Student: The target is the molybdopterin synthase sulfur carrier subunit from Desulfosporosinus sp.: MIKVKIQLYAWLEKFTPAGEKIFEIELQLDSTVLDLIAKLNLPAEKVTLIIINGTQQKKKAILRDGDEVKLFPLIAGG

The starting antibody Fv is: VH: QVQLVQSGAEVKKPGSSVKVSCKASGYLSSDDAINWVRQAPGQGLEWMGWIIIYDGVPYYNPKFKGRVTITADKSTSTAYMELSSLRSEDTAVYYCARSDESLRLDYWGQGTTVTVSS VL: DIVMTQSPDSLAVSLGERATINCRSSQSLLYSDGDNLLEWYQQKPGQPPKLLIYKASNRFSGVPDRFSGSGSGTDFTLTISSLQAEDVAVYYCFHGDWSSMTFGGGTKVEIK

Predicted starting complex, target first:
Amino acid sequence: MIKVKIQLYAWLEKFTPAGEKIFEIELQLDSTVLDLIAKLNLPAEKVTLIIINGTQQKKKAILRDGDEVKLFPLIAGG
Amino acid sequence: QVQLVQSGAEVKKPGSSVKVSCKASGYLSSDDAINWVRQAPGQGLEWMGWIIIYDGVPYYNPKFKGRVTITADKSTSTAYMELSSLRSEDTAVYYCARSDESLRLDYWGQGTTVTVSS
Amino acid sequence: DIVMTQSPDSLAVSLGERATINCRSSQSLLYSDGDNLLEWYQQKPGQPPKLLIYKASNRFSGVPDRFSGSGSGTDFTLTISSLQAEDVAVYYCFHGDWSSMTFGGGTKVEIK
Repeated sequence: MIKVKIQLYAWLEKFTPAGEKIFEIELQLDSTVLDLIAKLNLPAEKVTLIIINGTQQKKKAILRDGDEVKLFPLIAGG
Repeated sequence: QVQLVQSGAEVKKPGSSVKVSCKASGYLSSDDAINWVRQAPGQGLEWMGWIIIYDGVPYYNPKFKGRVTITADKSTSTAYMELSSLRSEDTAVYYCARSDESLRLDYWGQGTTVTVSS
Repeated sequence: DIVMTQSPDSLAVSLGERATINCRSSQSLLYSDGDNLLEWYQQKPGQPPKLLIYKASNRFSGVPDRFSGSGSGTDFTLTISSLQAEDVAVYYCFHGDWSSMTFGGGTKVEIK
């Protein structure tokens, strides 16, 4: 299991269980950003910018323990 | 209502740096970003990057990455843009503009003229 | 990378006549929810830009009815139905997403 710190932006904030902007989540080893999106019940096609530890990444990027992940939505659709 | 007030005009030598401030007054949402857009004399508008003041998260146009640093002071609702290794072609008016979560640039600062000359 | 191409570069129009400005994007700006993510900005001499139109066709608050936007996908038009003296400006089309913001090259509108 790995732990990652998540921050959701704009209308994606509606998809947190407690309405918290920043939270931690546990994932299986070698989970991708896409696996994270699925676990959060986010609409994958509407997540357009992913920043991990200050660097832009793609949905196929593999997450590591302690990663700080920021997700931004597609503007249209919100 | 939001107002954006920028720092005053700067005259700089090539090779130096400039730091422009943009103070937001009025209400900003935690998802609002301050964008930096420049305009060389007689030219069009060029987006440089944005920052979300509330959490200090910047994003840069790759053209400027490595020369531009965008920062914020949440306590004063102020964004800063620092451009290093200045060249004559960096002579421009530098604007800040607020974007909401729909990325509409609805409030603009007055502009800051930066002149780079030897 | 999305390229925004405006035409014409400049336009001279008589007072009260129609001005038409075109913008073409290198990729479709029509998204799955039916919105076209294209905006129009007006910049009068010595002033910062002002938002006129968002989502291709919606007038921003306080924008006069003579301004209208149309188009979908890759081809967009800003129309000024009856040009007024205060409409002398450079007009920019714009596409923005959190990862990329791009202005067109601008169209200067002058009185003929």

Tutor: Every structure and effect here comes from comparing computed models of the interface, not from measurement.

Student: Numbering each chain sequentially, the first step is VH Ser30Asp. The serine only grazes target Lys21. What happens?

Tutor: By the model, binding is about as likely as before. The aspartate finds no lasting partner, so the starting design remains our reference, the best so far.

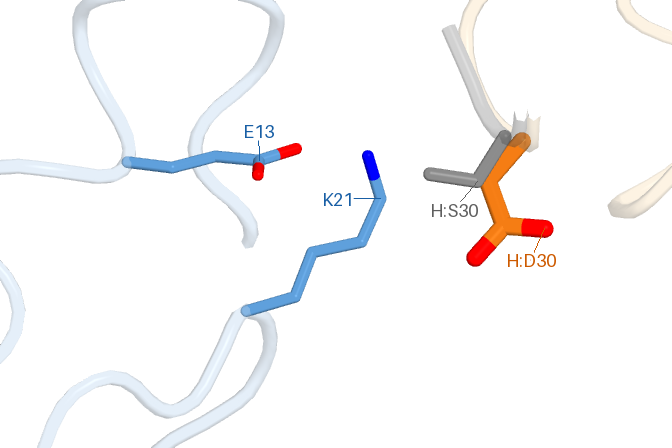
VH Ser30Asp near target Glu13 and Lys21, with the old side chain gray, the new one orange and target residues blue. Only one of the repeated predictions is pictured each time, with dashes for its possible hydrogen bonds; the description keeps to bonds found in a majority of the models.

Student: What about VH Ile52Phe/VL Asp33Glu? Ile52 rests on target Tyr9 and Phe72, and Asp33 hydrogen-bonds to the backbone of target Gly77.

Tutor: The model makes this pair far less likely to bind and cannot place it reliably. Phenylalanine may crowd the target's two rings, but this step alone cannot separate the mutations.

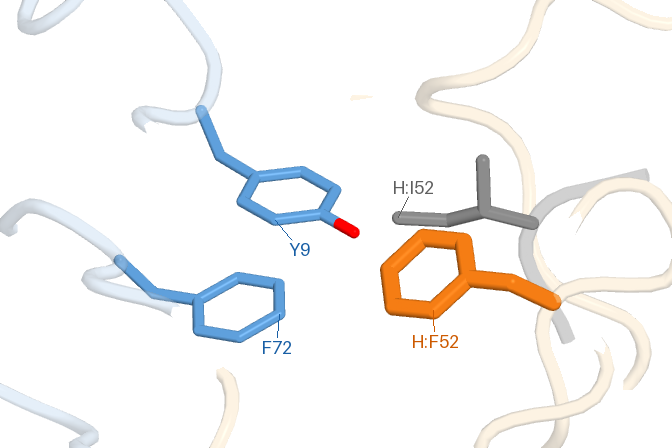
VH Ile52Phe beside target Tyr9 and Phe72.

Student: And a small residue against those same rings, VH Ile52Ser?

Tutor: Predicted binding becomes far less likely, with no dependable pose. Serine probably leaves the aromatic patch without the hydrophobic cover isoleucine gives it.

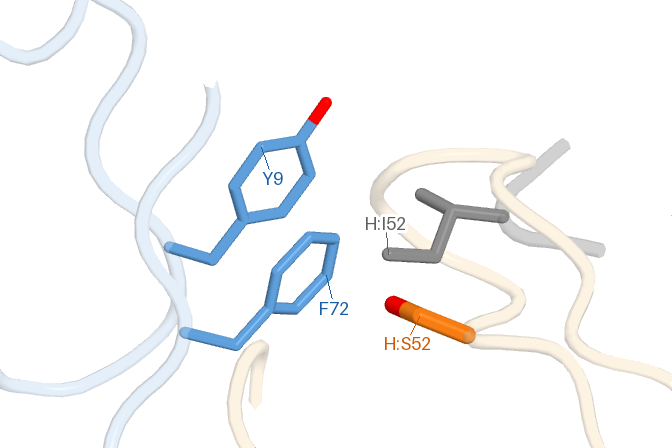
VH Ile52Ser beside target Tyr9 and Phe72.

Student: In CDR-H1, VH Asp31 hydrogen-bonds to the target's Ala10 backbone and forms a salt bridge with Lys21, but lies near the like-charged Glu13. How does Asp31Leu fare?

Tutor: It is less likely to bind, by the model, and its placement is uncertain. Leucine removes the repulsion, but presumably a greasy side chain suits this polar spot poorly.

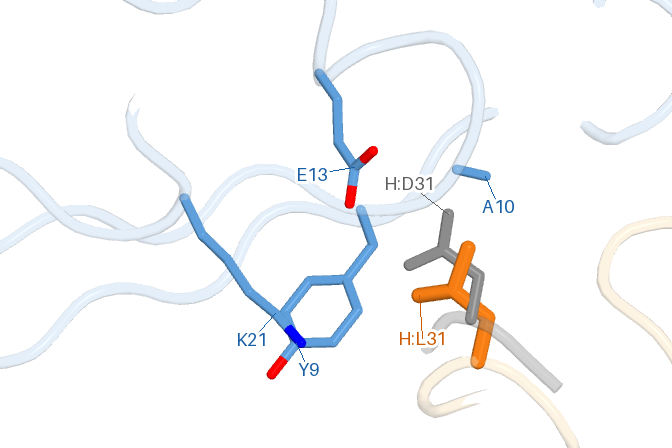
VH Asp31Leu with target Tyr9, Ala10, Glu13 and Lys21.

Student: Next is VH Ser102Glu/VL Trp98Tyr, in the two CDR3 loops. The serine brushes target Ile75, while the tryptophan lies against Leu49, Phe72 and Pro73.

Tutor: The predicted chance of binding falls, and no clear pose emerges. Either a smaller ring or a new charge beside a hydrophobic residue could be responsible.

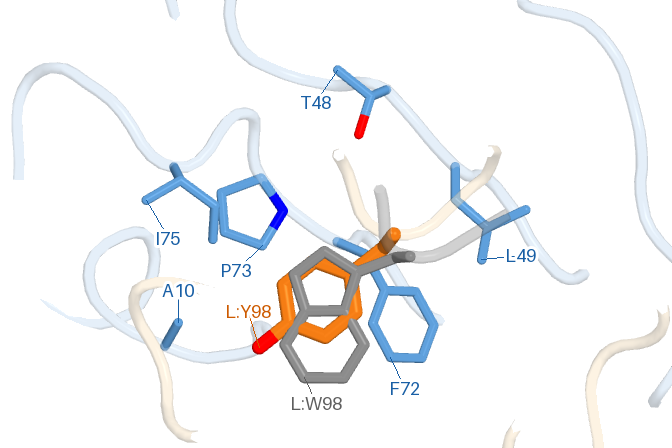
VL Trp98Tyr among target residues including Leu49, Phe72 and Pro73.

Student: What does VL Asp33Glu do alone, at the hydrogen bond to target Gly77?

Tutor: The modelled likelihood of binding hardly moves. The longer side chain trades that bond for a salt bridge with target Lys46, apparently an even exchange. This points to VH Ile52Phe as the trouble in the earlier pair.

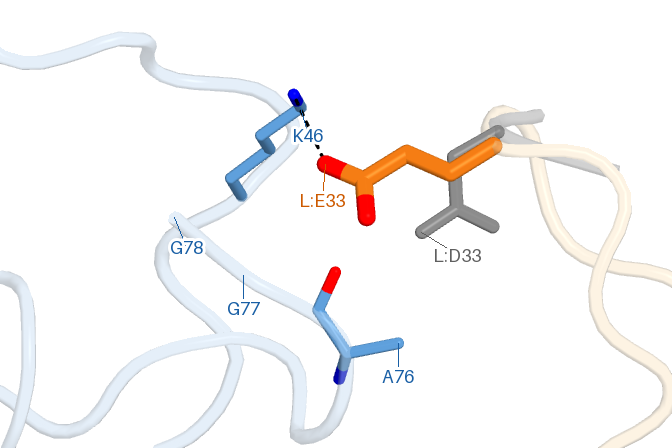
VL Asp33Glu with target Lys46, Ala76, Gly77 and Gly78.

Student: VH Pro58, in CDR-H2, has no lasting contact with the target. What comes of Pro58Lys?

Tutor: The design is far more likely to bind, by the model, and becomes the reference. The lysine only skims target Ile51, but neighbouring VH Val57 now meets target Tyr9 and Phe72, while VH Ile52 loses Phe72. Removing the rigid proline may let the loop settle differently against the target's strands.

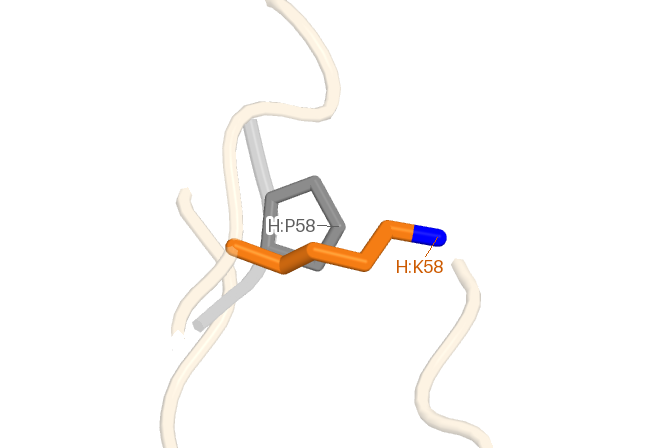
VH Pro58Lys, with no target residue close enough to be drawn.

Student: With that carried forward, what about VL Gly96Lys? The glycine makes marginal contact with target Ile75.

Tutor: Binding is predicted to be about equally likely, so glycine stays. The lysine leans on Ile75, but that added contact brings no evident benefit.

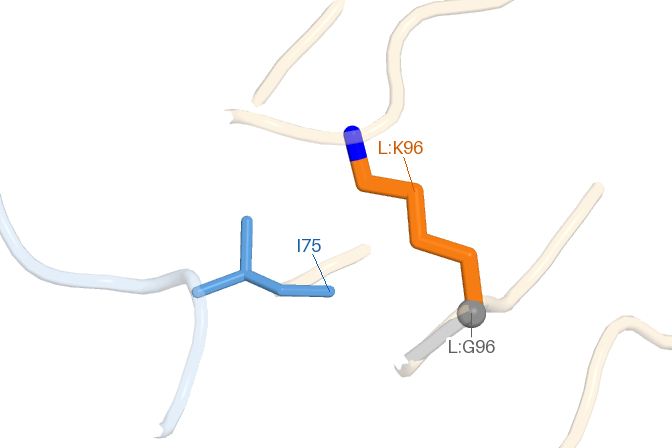
VL Gly96Lys beside target Ile75.

Student: Its neighbour VL Asp97 also just reaches target Ile75. And Asp97Ser?

Tutor: That leaves the design less likely to bind in the model. Serine touches Ile75 just as lightly, but VL Asp33 loses its contacts with target Ala76 and Gly77. Asp97 may help position the adjacent CDR-L1.

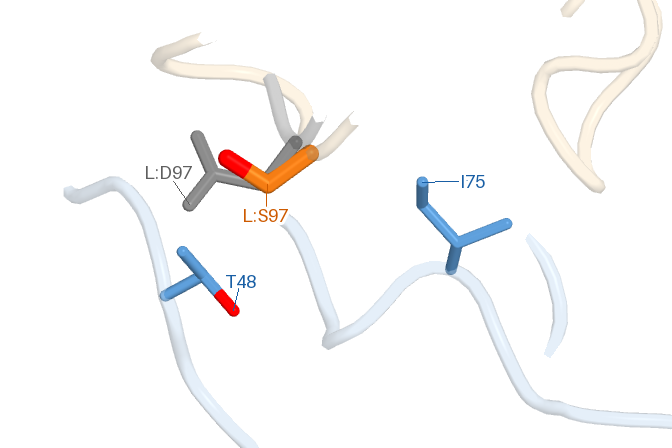
VL Asp97Ser with target Thr48 and Ile75.

Student: Then comes VH Glu101Pro/VL Gly96Leu. The glutamate sits against target Ala10, and the glycine grazes Ile75.

Tutor: The model rates binding less likely. Both contacts persist, and VL Ser99 even gains one with target Leu49, so contacts don't explain the drop. Proline might constrain CDR-H3, but neither mutation is tested alone.

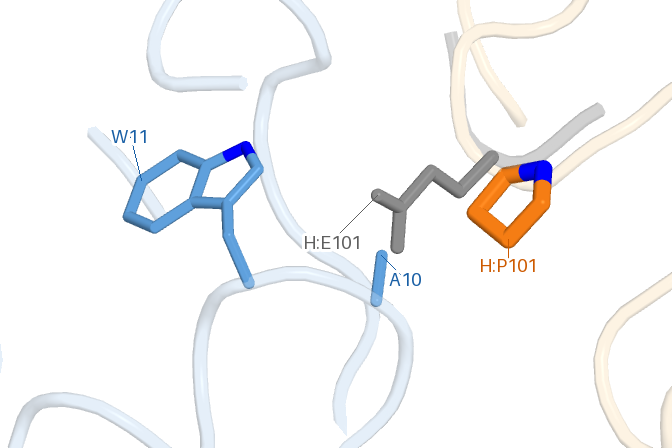
VH Glu101Pro with target Ala10 and Trp11.

Student: VL Tyr31, in CDR-L1, rests on target Leu74. What does Tyr31Ile change?

Tutor: The predicted odds of binding stay level, and the reference stands. Isoleucine covers target Leu74 and Ala76, but VL Asp33 and Leu37 lose Ala76, and Asp33 switches from target Gly77 to Lys46. The gains and losses seem to cancel.

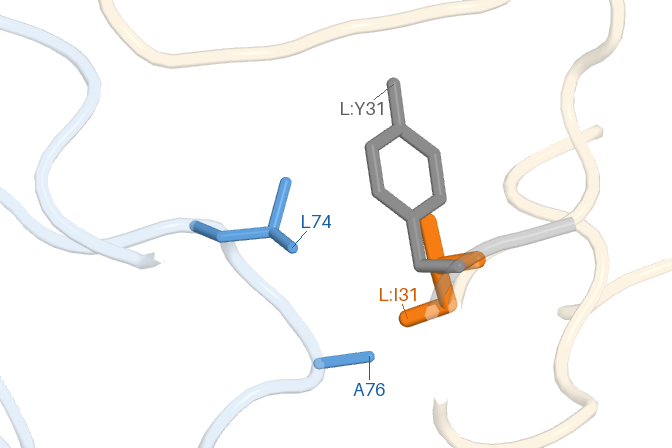
VL Tyr31Ile with target Leu74 and Ala76.

Student: How about VH Ile52Phe/VL Ser99Ile? Ile52 now lies on target Tyr9, and Ser99 lightly touches Thr48, Leu49 and Gln56.

Tutor: This variant is much less likely to bind, by the model. Phenylalanine contacts Tyr9 and Phe72, and the new isoleucine Thr48 and Leu49. However, VH Asp31 loses its bond to target Ala10, and VH Val57 loses Tyr9. The ring may displace its neighbours, which fits both steps containing it, though Ser99Ile could contribute.

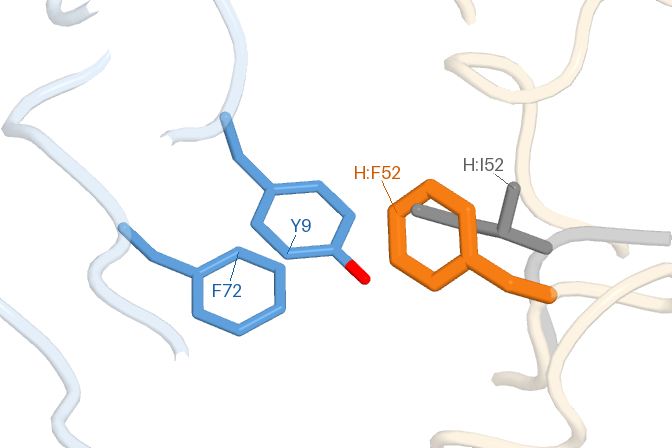
VH Ile52Phe with target Tyr9 and Phe72.

Student: And VL Tyr31Phe/Leu37Ser, where the old residues lie against target Leu74 and Ala76 respectively?

Tutor: The model finds binding neither more nor less likely, so neither is kept. Phenylalanine only brushes Leu74, and serine has no stable contact, suggesting that the lost packing contributes little.

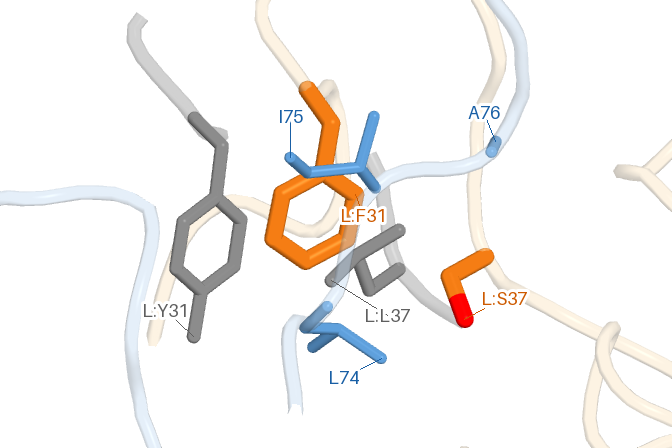
VL Tyr31Phe/Leu37Ser with target Leu74, Ile75 and Ala76.

Student: Back at VH Asp31, between target Ala10, Glu13 and Lys21, what does Asp31Thr do?

Tutor: It makes no real difference to the predicted chance of binding. Threonine only skims target Tyr9, Ala10 and Glu13, and VH Glu101 comes near the like-charged Glu13. The salt bridge looks dispensable, and a small polar residue seems tolerated where leucine is not.

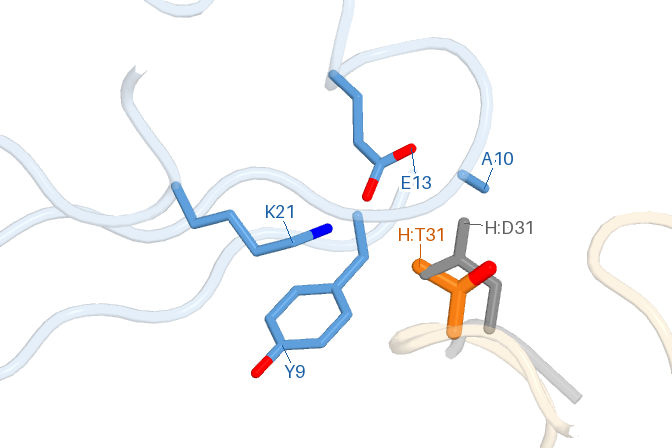
VH Asp31Thr with target Tyr9, Ala10, Glu13 and Lys21.

Student: VL Ser32 has a glancing contact with target Lys46. What follows from Ser32Asp?

Tutor: Binding becomes more likely in the model, and this is the new reference. Aspartate forms a salt bridge with Lys46, the probable reason, and VL Trp98 also picks up target Ile75.

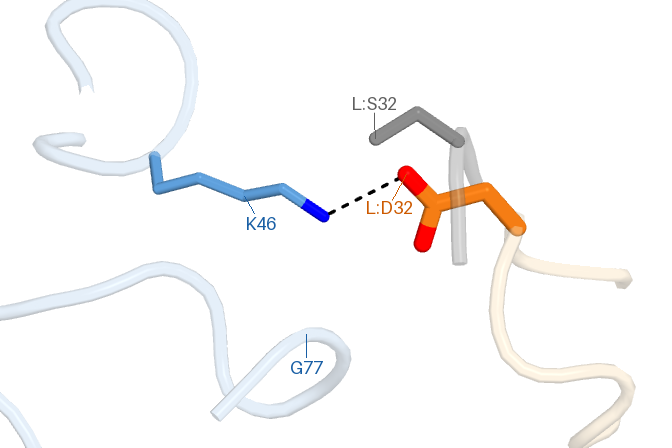
VL Ser32Asp with target Lys46 and Gly77.

Student: In CDR-H3, VH Leu103 presses against target Ile75. What about Leu103Asp?

Tutor: The modelled likelihood of binding drops sharply. Aspartate still meets Ile75, but holding a charge against a hydrophobic side chain is probably costly. VL Asp32 also ends up near the like-charged target Glu45.

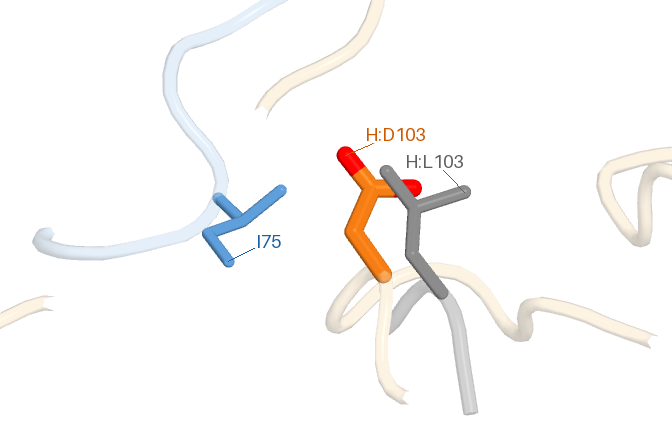
VH Leu103Asp beside target Ile75.

Student: And VH Asp31Ser/VL Leu37Tyr? Asp31 still bonds to target Ala10 and Lys21 beside Glu13, and Leu37 now contacts Ile75 and Ala76.

Tutor: The pair is more likely to bind, by the model, and becomes the reference. Serine gives up the salt bridge but keeps the Ala10 bond and hydrogen-bonds to Glu13. Tyrosine covers Ile75 and Ala76, while VL Asp33 loses its Gly77 bond and VL Trp98 loses Ile75. Relieved repulsion or the broader ring could explain the gain, as neither mutation is isolated.

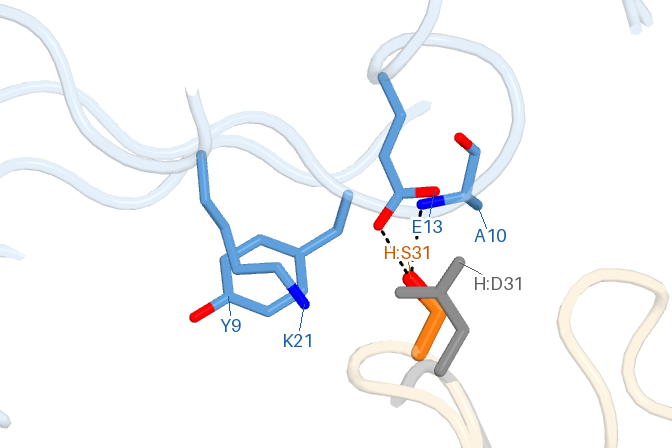
VH Asp31Ser with target Tyr9, Ala10, Glu13 and Lys21.

Student: Which design is best overall?

Tutor: The one carrying VH Asp31Ser/Pro58Lys and VL Ser32Asp/Leu37Tyr. Its interface is confidently predicted, and by the model it is far more likely to bind than the start: VH: QVQLVQSGAEVKKPGSSVKVSCKASGYLSSSDAINWVRQAPGQGLEWMGWIIIYDGVKYYNPKFKGRVTITADKSTSTAYMELSSLRSEDTAVYYCARSDESLRLDYWGQGTTVTVSS VL: DIVMTQSPDSLAVSLGERATINCRSSQSLLYDDGDNYLEWYQQKPGQPPKLLIYKASNRFSGVPDRFSGSGSGTDFTLTISSLQAEDVAVYYCFHGDWSSMTFGGGTKVEIK

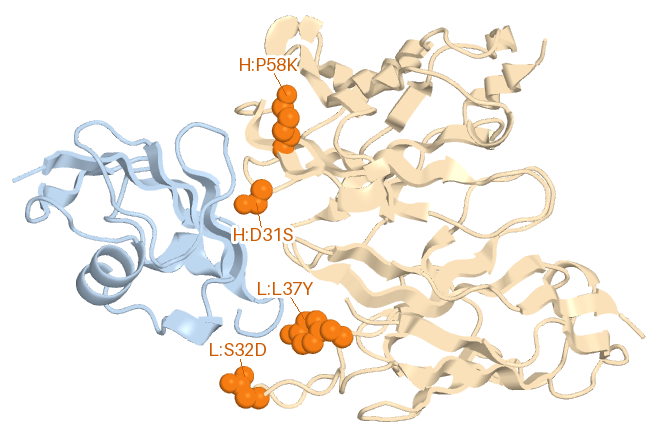
The final complex, with the target pale blue, the binder pale orange and side chains that differ from the start as orange spheres.

Student: So what does this target want from a binder?

Tutor: The predictions favor a hydrophobic centre with a polar rim. VH Trp50, Ile52 and Val57 and VL Trp98 gather around target Phe72, with Ile52 and Val57 also covering Tyr9. VH Leu103 and VL Tyr37 cover target Ile75. Lysine in place of proline at VH 58 gives the largest predicted gain, probably through loop shape.

At the rim, they favor an acid at VL 32 facing target Lys46, and a small polar residue at VH 31 beside target Ala10 and Glu13. VL 31 tolerates other hydrophobic side chains. They argue against serine, and probably phenylalanine, at VH 52, leucine at VH 31, aspartate at VH 103 and serine at VL 97.